Designing a nanobody against a molybdate-binding protein

The target was the molybdate ABC transporter substrate-binding protein from Marinilabiliaceae.

Target sequence: MKYIIVIILAIFIGSCKKVKKNNTEEAKIEQKEILIYCENVMVPVLQELTNDFELKNKCKIKLHNDCSQNLASLIQYSLEGDIYFPASKDGFKKLQGNTKSFITDSVFVGYNPLVVMSLKGNPSGYSGDIRSLIQKKHAVIIANPETSSLGFETRKLLTHKNLYSDLILNVVALSTDSRGLVKSLKNSEAQLVINWKSDLYTNGNADEVDVFPIPENEEMLAEIYAGILSTSHHKDLAKDFLEYATGEKGISVFRKYGFNRRKSLIF

Starting nanobody, numbered sequentially: QVQLQESGGGLVQPGGSLRLSCAASGTTKPLKYLGWYRQAPGKERELVASITIREWTGYAESVEGRFTISRDNVKNTLYLQMNSLKPEDTAMYYCRDFTTKSWGQGTQVTVSS

This is the structural model for those sequences.
Amino acid sequence: MKYIIVIILAIFIGSCKKVKKNNTEEAKIEQKEILIYCENVMVPVLQELTNDFELKNKCKIKLHNDCSQNLASLIQYSLEGDIYFPASKDGFKKLQGNTKSFITDSVFVGYNPLVVMSLKGNPSGYSGDIRSLIQKKHAVIIANPETSSLGFETRKLLTHKNLYSDLILNVVALSTDSRGLVKSLKNSEAQLVINWKSDLYTNGNADEVDVFPIPENEEMLAEIYAGILSTSHHKDLAKDFLEYATGEKGISVFRKYGFNRRKSLIF
Amino acid sequence: QVQLQESGGGLVQPGGSLRLSCAASGTTKPLKYLGWYRQAPGKERELVASITIREWTGYAESVEGRFTISRDNVKNTLYLQMNSLKPEDTAMYYCRDFTTKSWGQGTQVTVSS
């Protein structure tokens, strides 16, 4: 027993001495790696921005996308991650609870508009008037306000329009996130959903769905903030990315993917 | 592949009624989302009515209250009951499956005084 342990330790120590720095090859190519936790609708815009940024800054940026609830849980139990990029400000709610804030800095990115969405061709005949959704003639699905930031922002918008109390009585189900809403349309479980406009640009949805604007001023739009995580070992690089993403080129890429930054009419 | 065949078109006086049928073949499952379109001469094809497998409906504003869409999931057949017909309802009527994007060949409805 004692001799076996000593022999194992001696072999282990000897092996460590022979490792002369296989690291010498890798130390010359040390590339900083940024991990971004983002909501699903952020993937197209962030993929374009991170690809450009990587080329200019000799870094690697990984995206980990999920719904805000799963991301919040992962961030709270992970020792890694540099940037949190939710689809709305509500996504920070669970990261600032209890005894610790997981966000050390944040920046305003822009707005995330909501739309009414149908299958391509508008088979329900939706007029474009959101007040018609309170009538019991359409199968309507929204995201769950209690478990998702999409649902929270949907309830907020509808409450402002004095529609929520009547609409919630008319919905046929609640969905978990924007992908679940589109799936409900494709499976004909819903005729109409309220979803992020930006989801049009994910998963080939532009060929499968139509969008109908919900008129609103910018003060009622969901606000997008991005945060630097307390777990980041690359805070300066994360800040540089966020400055790039919120700069003039970043604004144009966000508009391309269905987000608002500032009223384009002011430019 | 799913095939759609319309029937029940014809000539009718203003204020009259017709019932269109669309039989689906090439599948044993009820189709998820079906509808009727129409195309008048020189116009684009327009949505008339739609119905899901759970019988949620949609209607064009021009026909609401006059037309009734329905389905029989056992027979895999779509219906359009057209009442209070007007000359402006004159068109070729097409059955549509929104899931497979399939069309029928059409049935002519003519409303003339």

All structures and binding effects described here were computed, not measured.

Step 1. The swaps K32R/S50H were made together. Binder K32 in CDR1 had grazed target N187 and S188, while S50 in CDR2 had rested on target P123 and hydrogen-bonded to its backbone. With both swaps, engagement with the target was predicted to be severely impaired. No reliable binding arrangement emerged. Histidine may have been too bulky for the serine's place, but neither swap could be blamed alone.

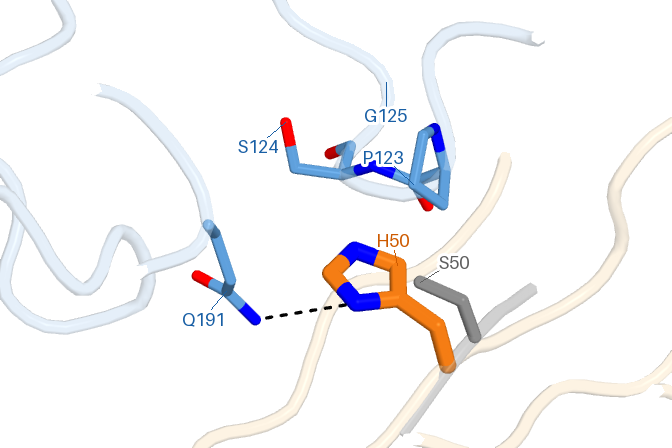
S50H near target P123, S124 and Q191, with the old side chain gray, the new one orange and target residues blue. Only one of the repeated predictions is pictured each time, with dashes for its possible hydrogen bonds; the description keeps to bonds found in a majority of the models.

Step 2. G58I replaced a CDR2 glycine that had only brushed target P123, S124 and Q191. The variant was expected to bind far more weakly than the parent sequence. It could not be placed on the target with confidence. Glycine has no side chain, and a branched one probably needed more room than this spot offered.

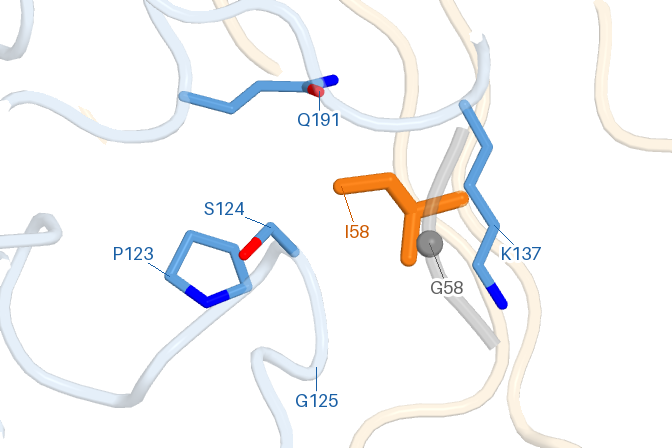
G58I near target P123, S124 and Q191.

Step 3. R54K exchanged one positive residue for another in CDR2, where the arginine had made no lasting contact with the target. The computed verdict was beneficial, and the variant became the parent sequence. The lysine made no lasting contact either, so the contacts did not explain the gain.

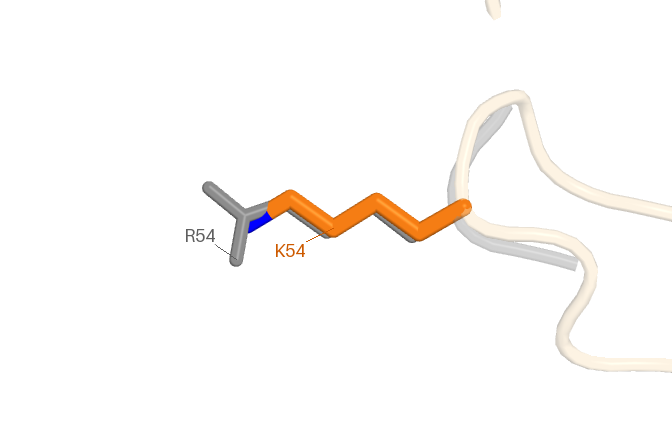
R54K, with no target residue close enough to be drawn.

Step 4. S50A removed the hydroxyl from the binder serine that had hydrogen-bonded to the backbone of target P123. Grafting it onto the parent sequence greatly loosened the predicted grip. No dependable complex was found. Because alanine is smaller than serine, crowding was an unlikely cause, which pointed to the missing hydrogen bond.

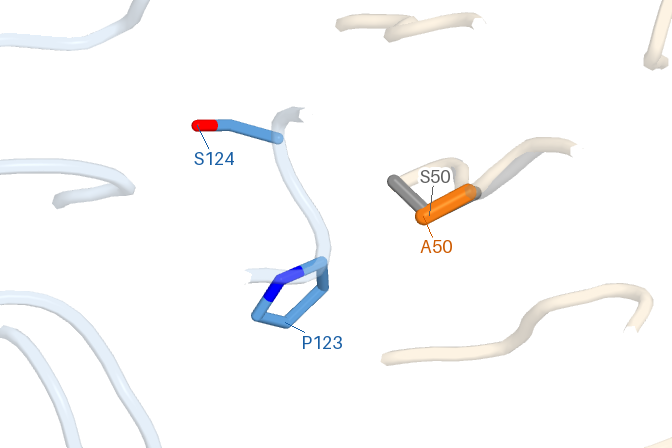
S50A laid onto the parent's pose, near target P123 and S124.

Step 5. Y33H changed a CDR1 tyrosine that had lain against target L119, P123 and S188 and hydrogen-bonded to Q191. The swap was predicted to impair binding. Histidine kept only the P123 contact, and binder T52 lost touch with target Q191. The shorter ring apparently replaced neither the tyrosine's packing nor its hydroxyl.

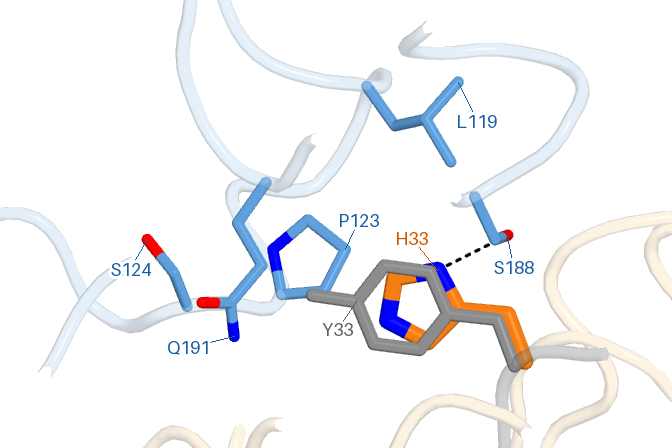
Y33H among target L119, P123, S188 and Q191.

Step 6. K101L altered a CDR3 lysine that had formed a salt bridge with target E208. Swapping it in left a much weaker predicted binder. Leucine found no stable partner. Binder W56 picked up target E189 but lost K137, while binder Y33 and T52 lost target S188 and Q191, respectively. The charge pair had probably helped hold the wider interface in position.

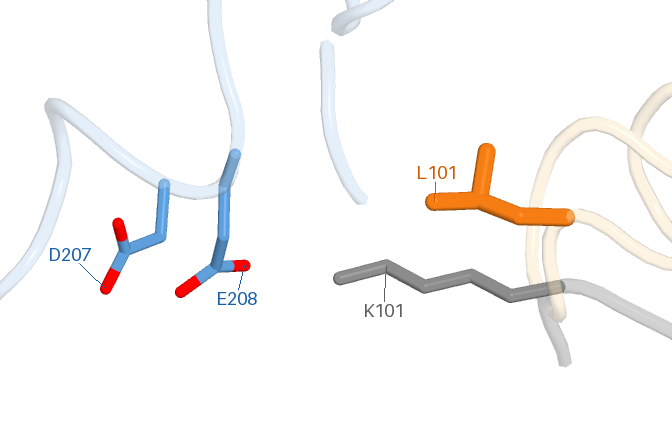
K101L near target D207 and E208.

Step 7. Y33F kept the binder's aromatic ring, which had touched target L119, P123 and S188, but removed the hydroxyl bonded to Q191. With this swap, modelled engagement was badly impaired. No convincing pose remained. The two residues differ by a single oxygen, suggesting that a ring here depended on its polar anchor.

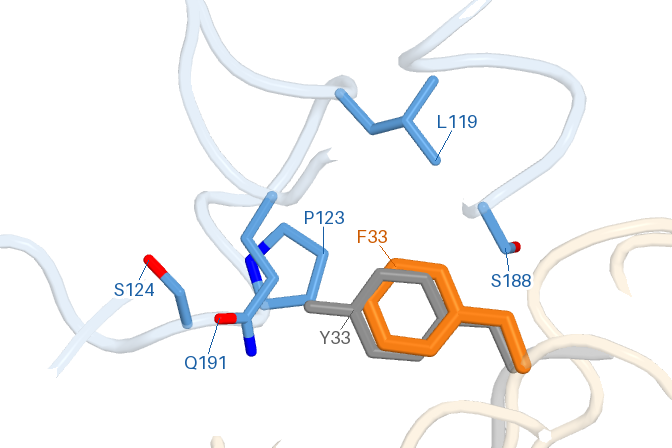
Y33F among target L119, P123, S188 and Q191.

Step 8. Y33T put a small, branched alcohol in place of the same tyrosine, which had spanned target L119, P123, S188 and Q191. The variant was expected to bind more strongly than the parent sequence and was carried forward. Threonine still packed against L119 and P123 but hydrogen-bonded to S188. Binder K32 and I53 also settled against S188, with I53 adding a backbone hydrogen bond. Meanwhile, binder W56 lost target K137 and H138, and framework E64 lost its salt bridge to K137. The shorter side chain seemingly let the loops close around S188, outweighing those losses.

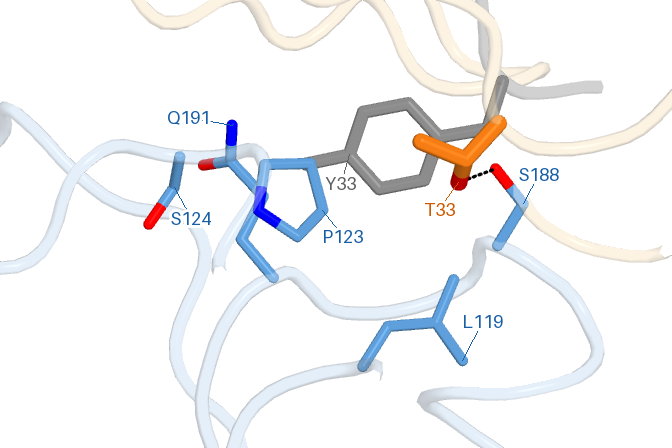
Y33T among target L119, P123, S188 and Q191.

Step 9. G58D/F98L changed the CDR2 glycine skimming target P123, S124 and Q191, along with a CDR3 phenylalanine that had leaned on P123. The computed verdict was strongly detrimental, and the parent sequence stayed. The variant had no trustworthy pose. Crowding by aspartate or loss of the flat ring could each have been responsible.

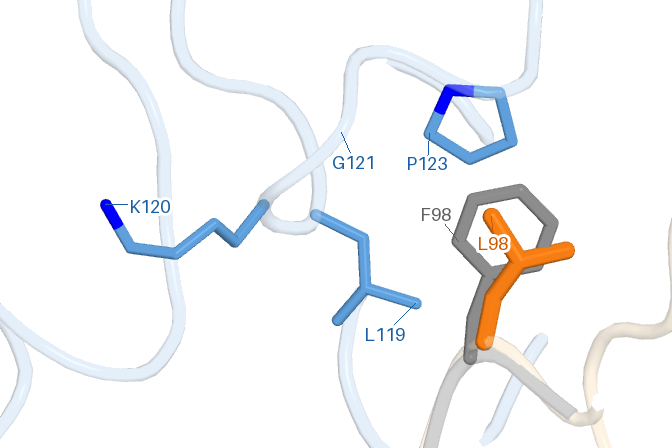
F98L laid onto the parent's pose, near target L119, G121 and P123.

Step 10. G58A added just a methyl group to the binder glycine beside target P123, S124 and Q191. Grafting it onto the parent sequence left the predicted grip essentially unchanged, and it was not kept. Alanine nestled against S124. Together with step 2, this suggested room for a methyl group but not for a large branched side chain.

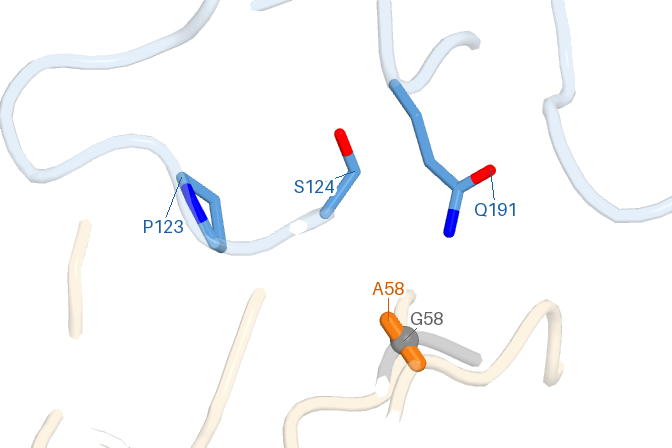
G58A beside target P123, S124 and Q191.

Step 11. W56Y/T99I changed two loops. In CDR2, W56 had covered target A139, V172 and Q191, and in CDR3, T99 had barely reached target K186. The pair was predicted to improve binding, and the variant became the parent sequence. Tyrosine retained all three contacts, while isoleucine packed against target L119 and K186. Added hydrophobic contact was a plausible reason, since even lysine has a greasy stem, but neither swap was tested alone.

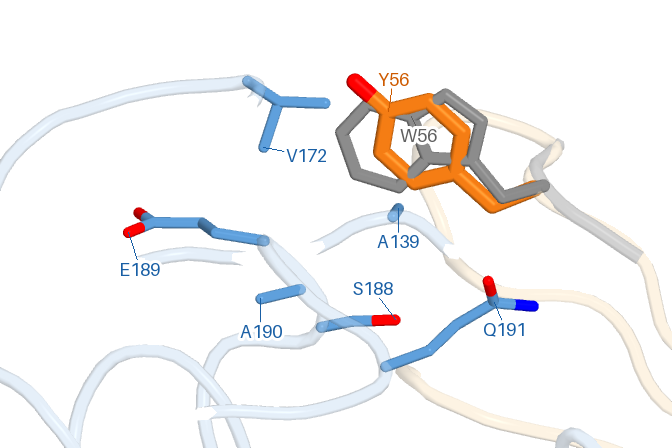
W56Y near target A139, V172 and Q191.

Step 12. T33V replaced the hydroxyl with a methyl on the binder threonine that had touched target L119 and P123 and hydrogen-bonded to S188. Swapping it in gave a weaker predicted binder. Valine kept the packing but lost the bond, and binder I53 came away from S188. Binder K32 traded its packing on S188 for hydrogen bonds to target N187 and S188, which did not compensate. As in step 7, the hydroxyl seemed to matter more than shape alone.

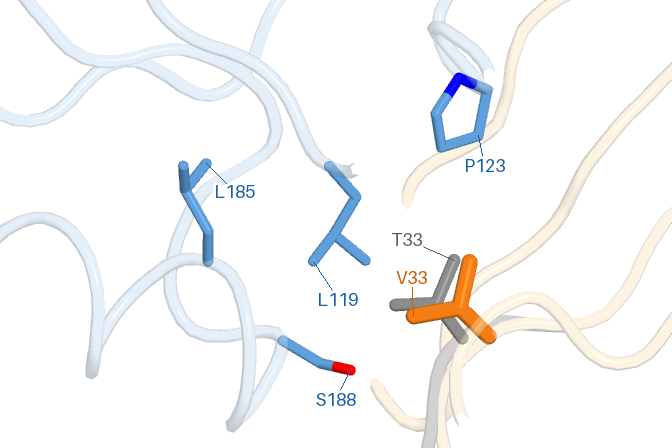
T33V among target L119, P123 and S188.

Step 13. T52A/F98V shortened two binder side chains: T52 had pressed against target S188, and F98 against G121 and P123. With these swaps, engagement was predicted to fall sharply. Alanine only grazed S188, and valine only grazed L119 and P123. Binder T33 also lost target P123, and Y56 lost V172. The smaller residues probably left gaps, though their separate shares were unknown.

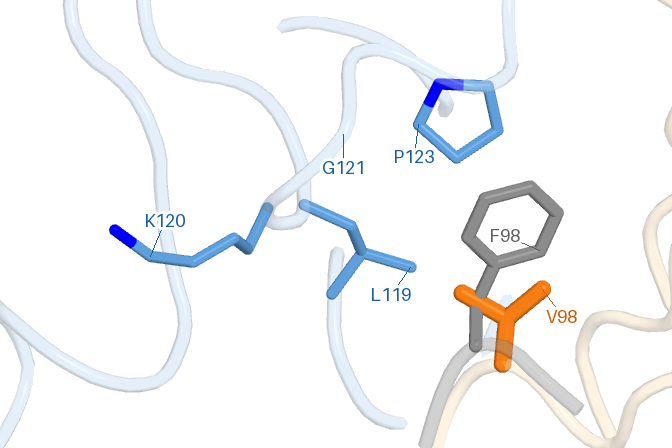
F98V near target L119, G121 and P123.

Step 14. I53Y/K54Y placed two rings in CDR2. Binder I53 had packed against target S188 and bonded to it through the backbone, while K54 by now lay against target E189. The variant was expected to bind more weakly than the parent sequence. Y53 kept the backbone bond but not the packing, and Y54 touched S188 and E189. Binder K32 lost target S188, and Y56 lost V172. The rings may have displaced their neighbours, and losing a positive charge near E189 may also have hurt.

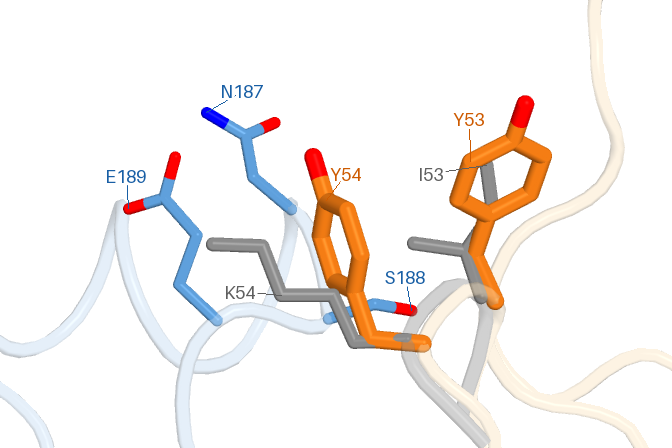
I53Y and K54Y near target N187, S188 and E189.

Step 15. T33I/F98R changed the binder threonine that had touched target L119 and P123 and bonded to S188, plus the phenylalanine resting on G121 and P123. The computed verdict was heavily detrimental. No credible complex formed. Isoleucine lacked the hydroxyl, and arginine brought charge to a largely nonpolar patch, so either could have contributed.

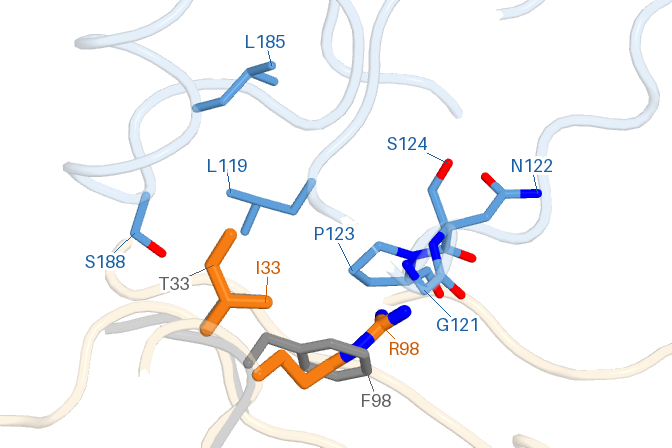
T33I and F98R laid onto the parent's pose, near target L119, G121, P123 and S188.

Step 16. K32S/G58R shortened the binder lysine lying along target N187 and S188 and enlarged the glycine next to P123, S124 and Q191. Grafting both onto the parent sequence drastically loosened the predicted grip. The binder's position became uncertain. Arginine probably overfilled the space at 58, although the lost lysine contacts could also have mattered.

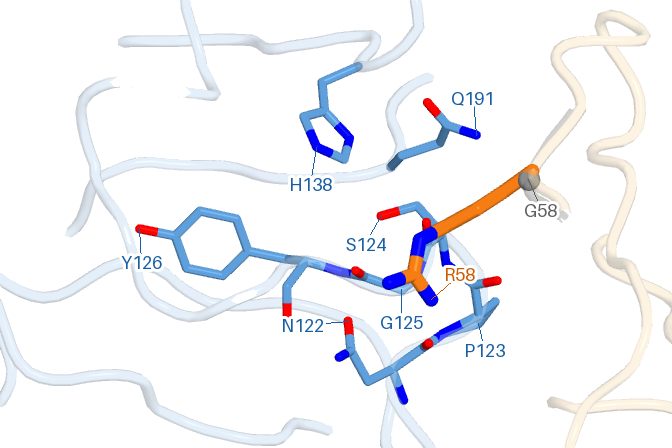
G58R laid onto the parent's pose, near target P123, S124 and Q191.

The best design was the one from step 11, carrying Y33T/R54K/W56Y/T99I. It had a confidently modelled interface and was predicted to bind far better than the starting nanobody.

Final sequence: QVQLQESGGGLVQPGGSLRLSCAASGTTKPLKTLGWYRQAPGKERELVASITIKEYTGYAESVEGRFTISRDNVKNTLYLQMNSLKPEDTAMYYCRDFITKSWGQGTQVTVSS

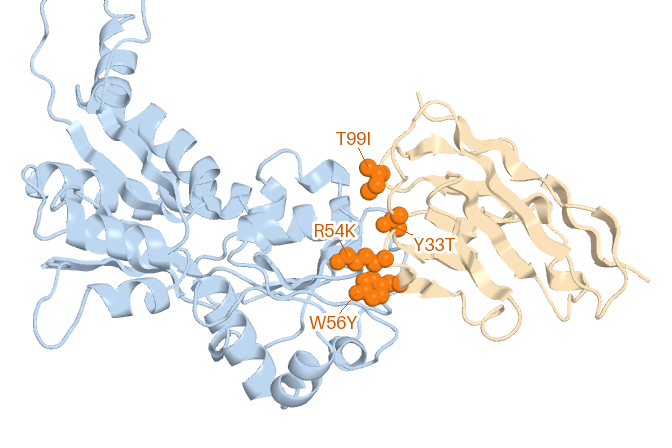
The final complex, with the target pale blue, the binder pale orange and side chains that differ from the start as orange spheres.

For this target, the predictions favored a binder that surrounded P123 and hydrogen-bonded to S188. Binder T33, L47, S50 and F98 enclosed the proline. Positions 33 and 50 did best with small hydroxyl-bearing residues, bonding to target S188 and the P123 backbone, respectively. Binder K32, T52 and I53 packed around S188, and the backbones of I53 and T57 bonded to target S188 and Q191.

Around that core, the predictions favored a positive residue at binder position 101 facing target E208, and lysine over arginine at 54. The best design also had an aromatic residue at 56 over target A139, V172 and Q191, a hydrophobic one at 99 against L119 and K186, and phenylalanine at 98, though these positions were only ever changed in pairs of swaps. The predictions argued against removing the hydroxyl at 33 or 50, losing the charge at 101, placing tyrosines at both 53 and 54, or giving position 58 a bulky side chain in place of glycine or alanine.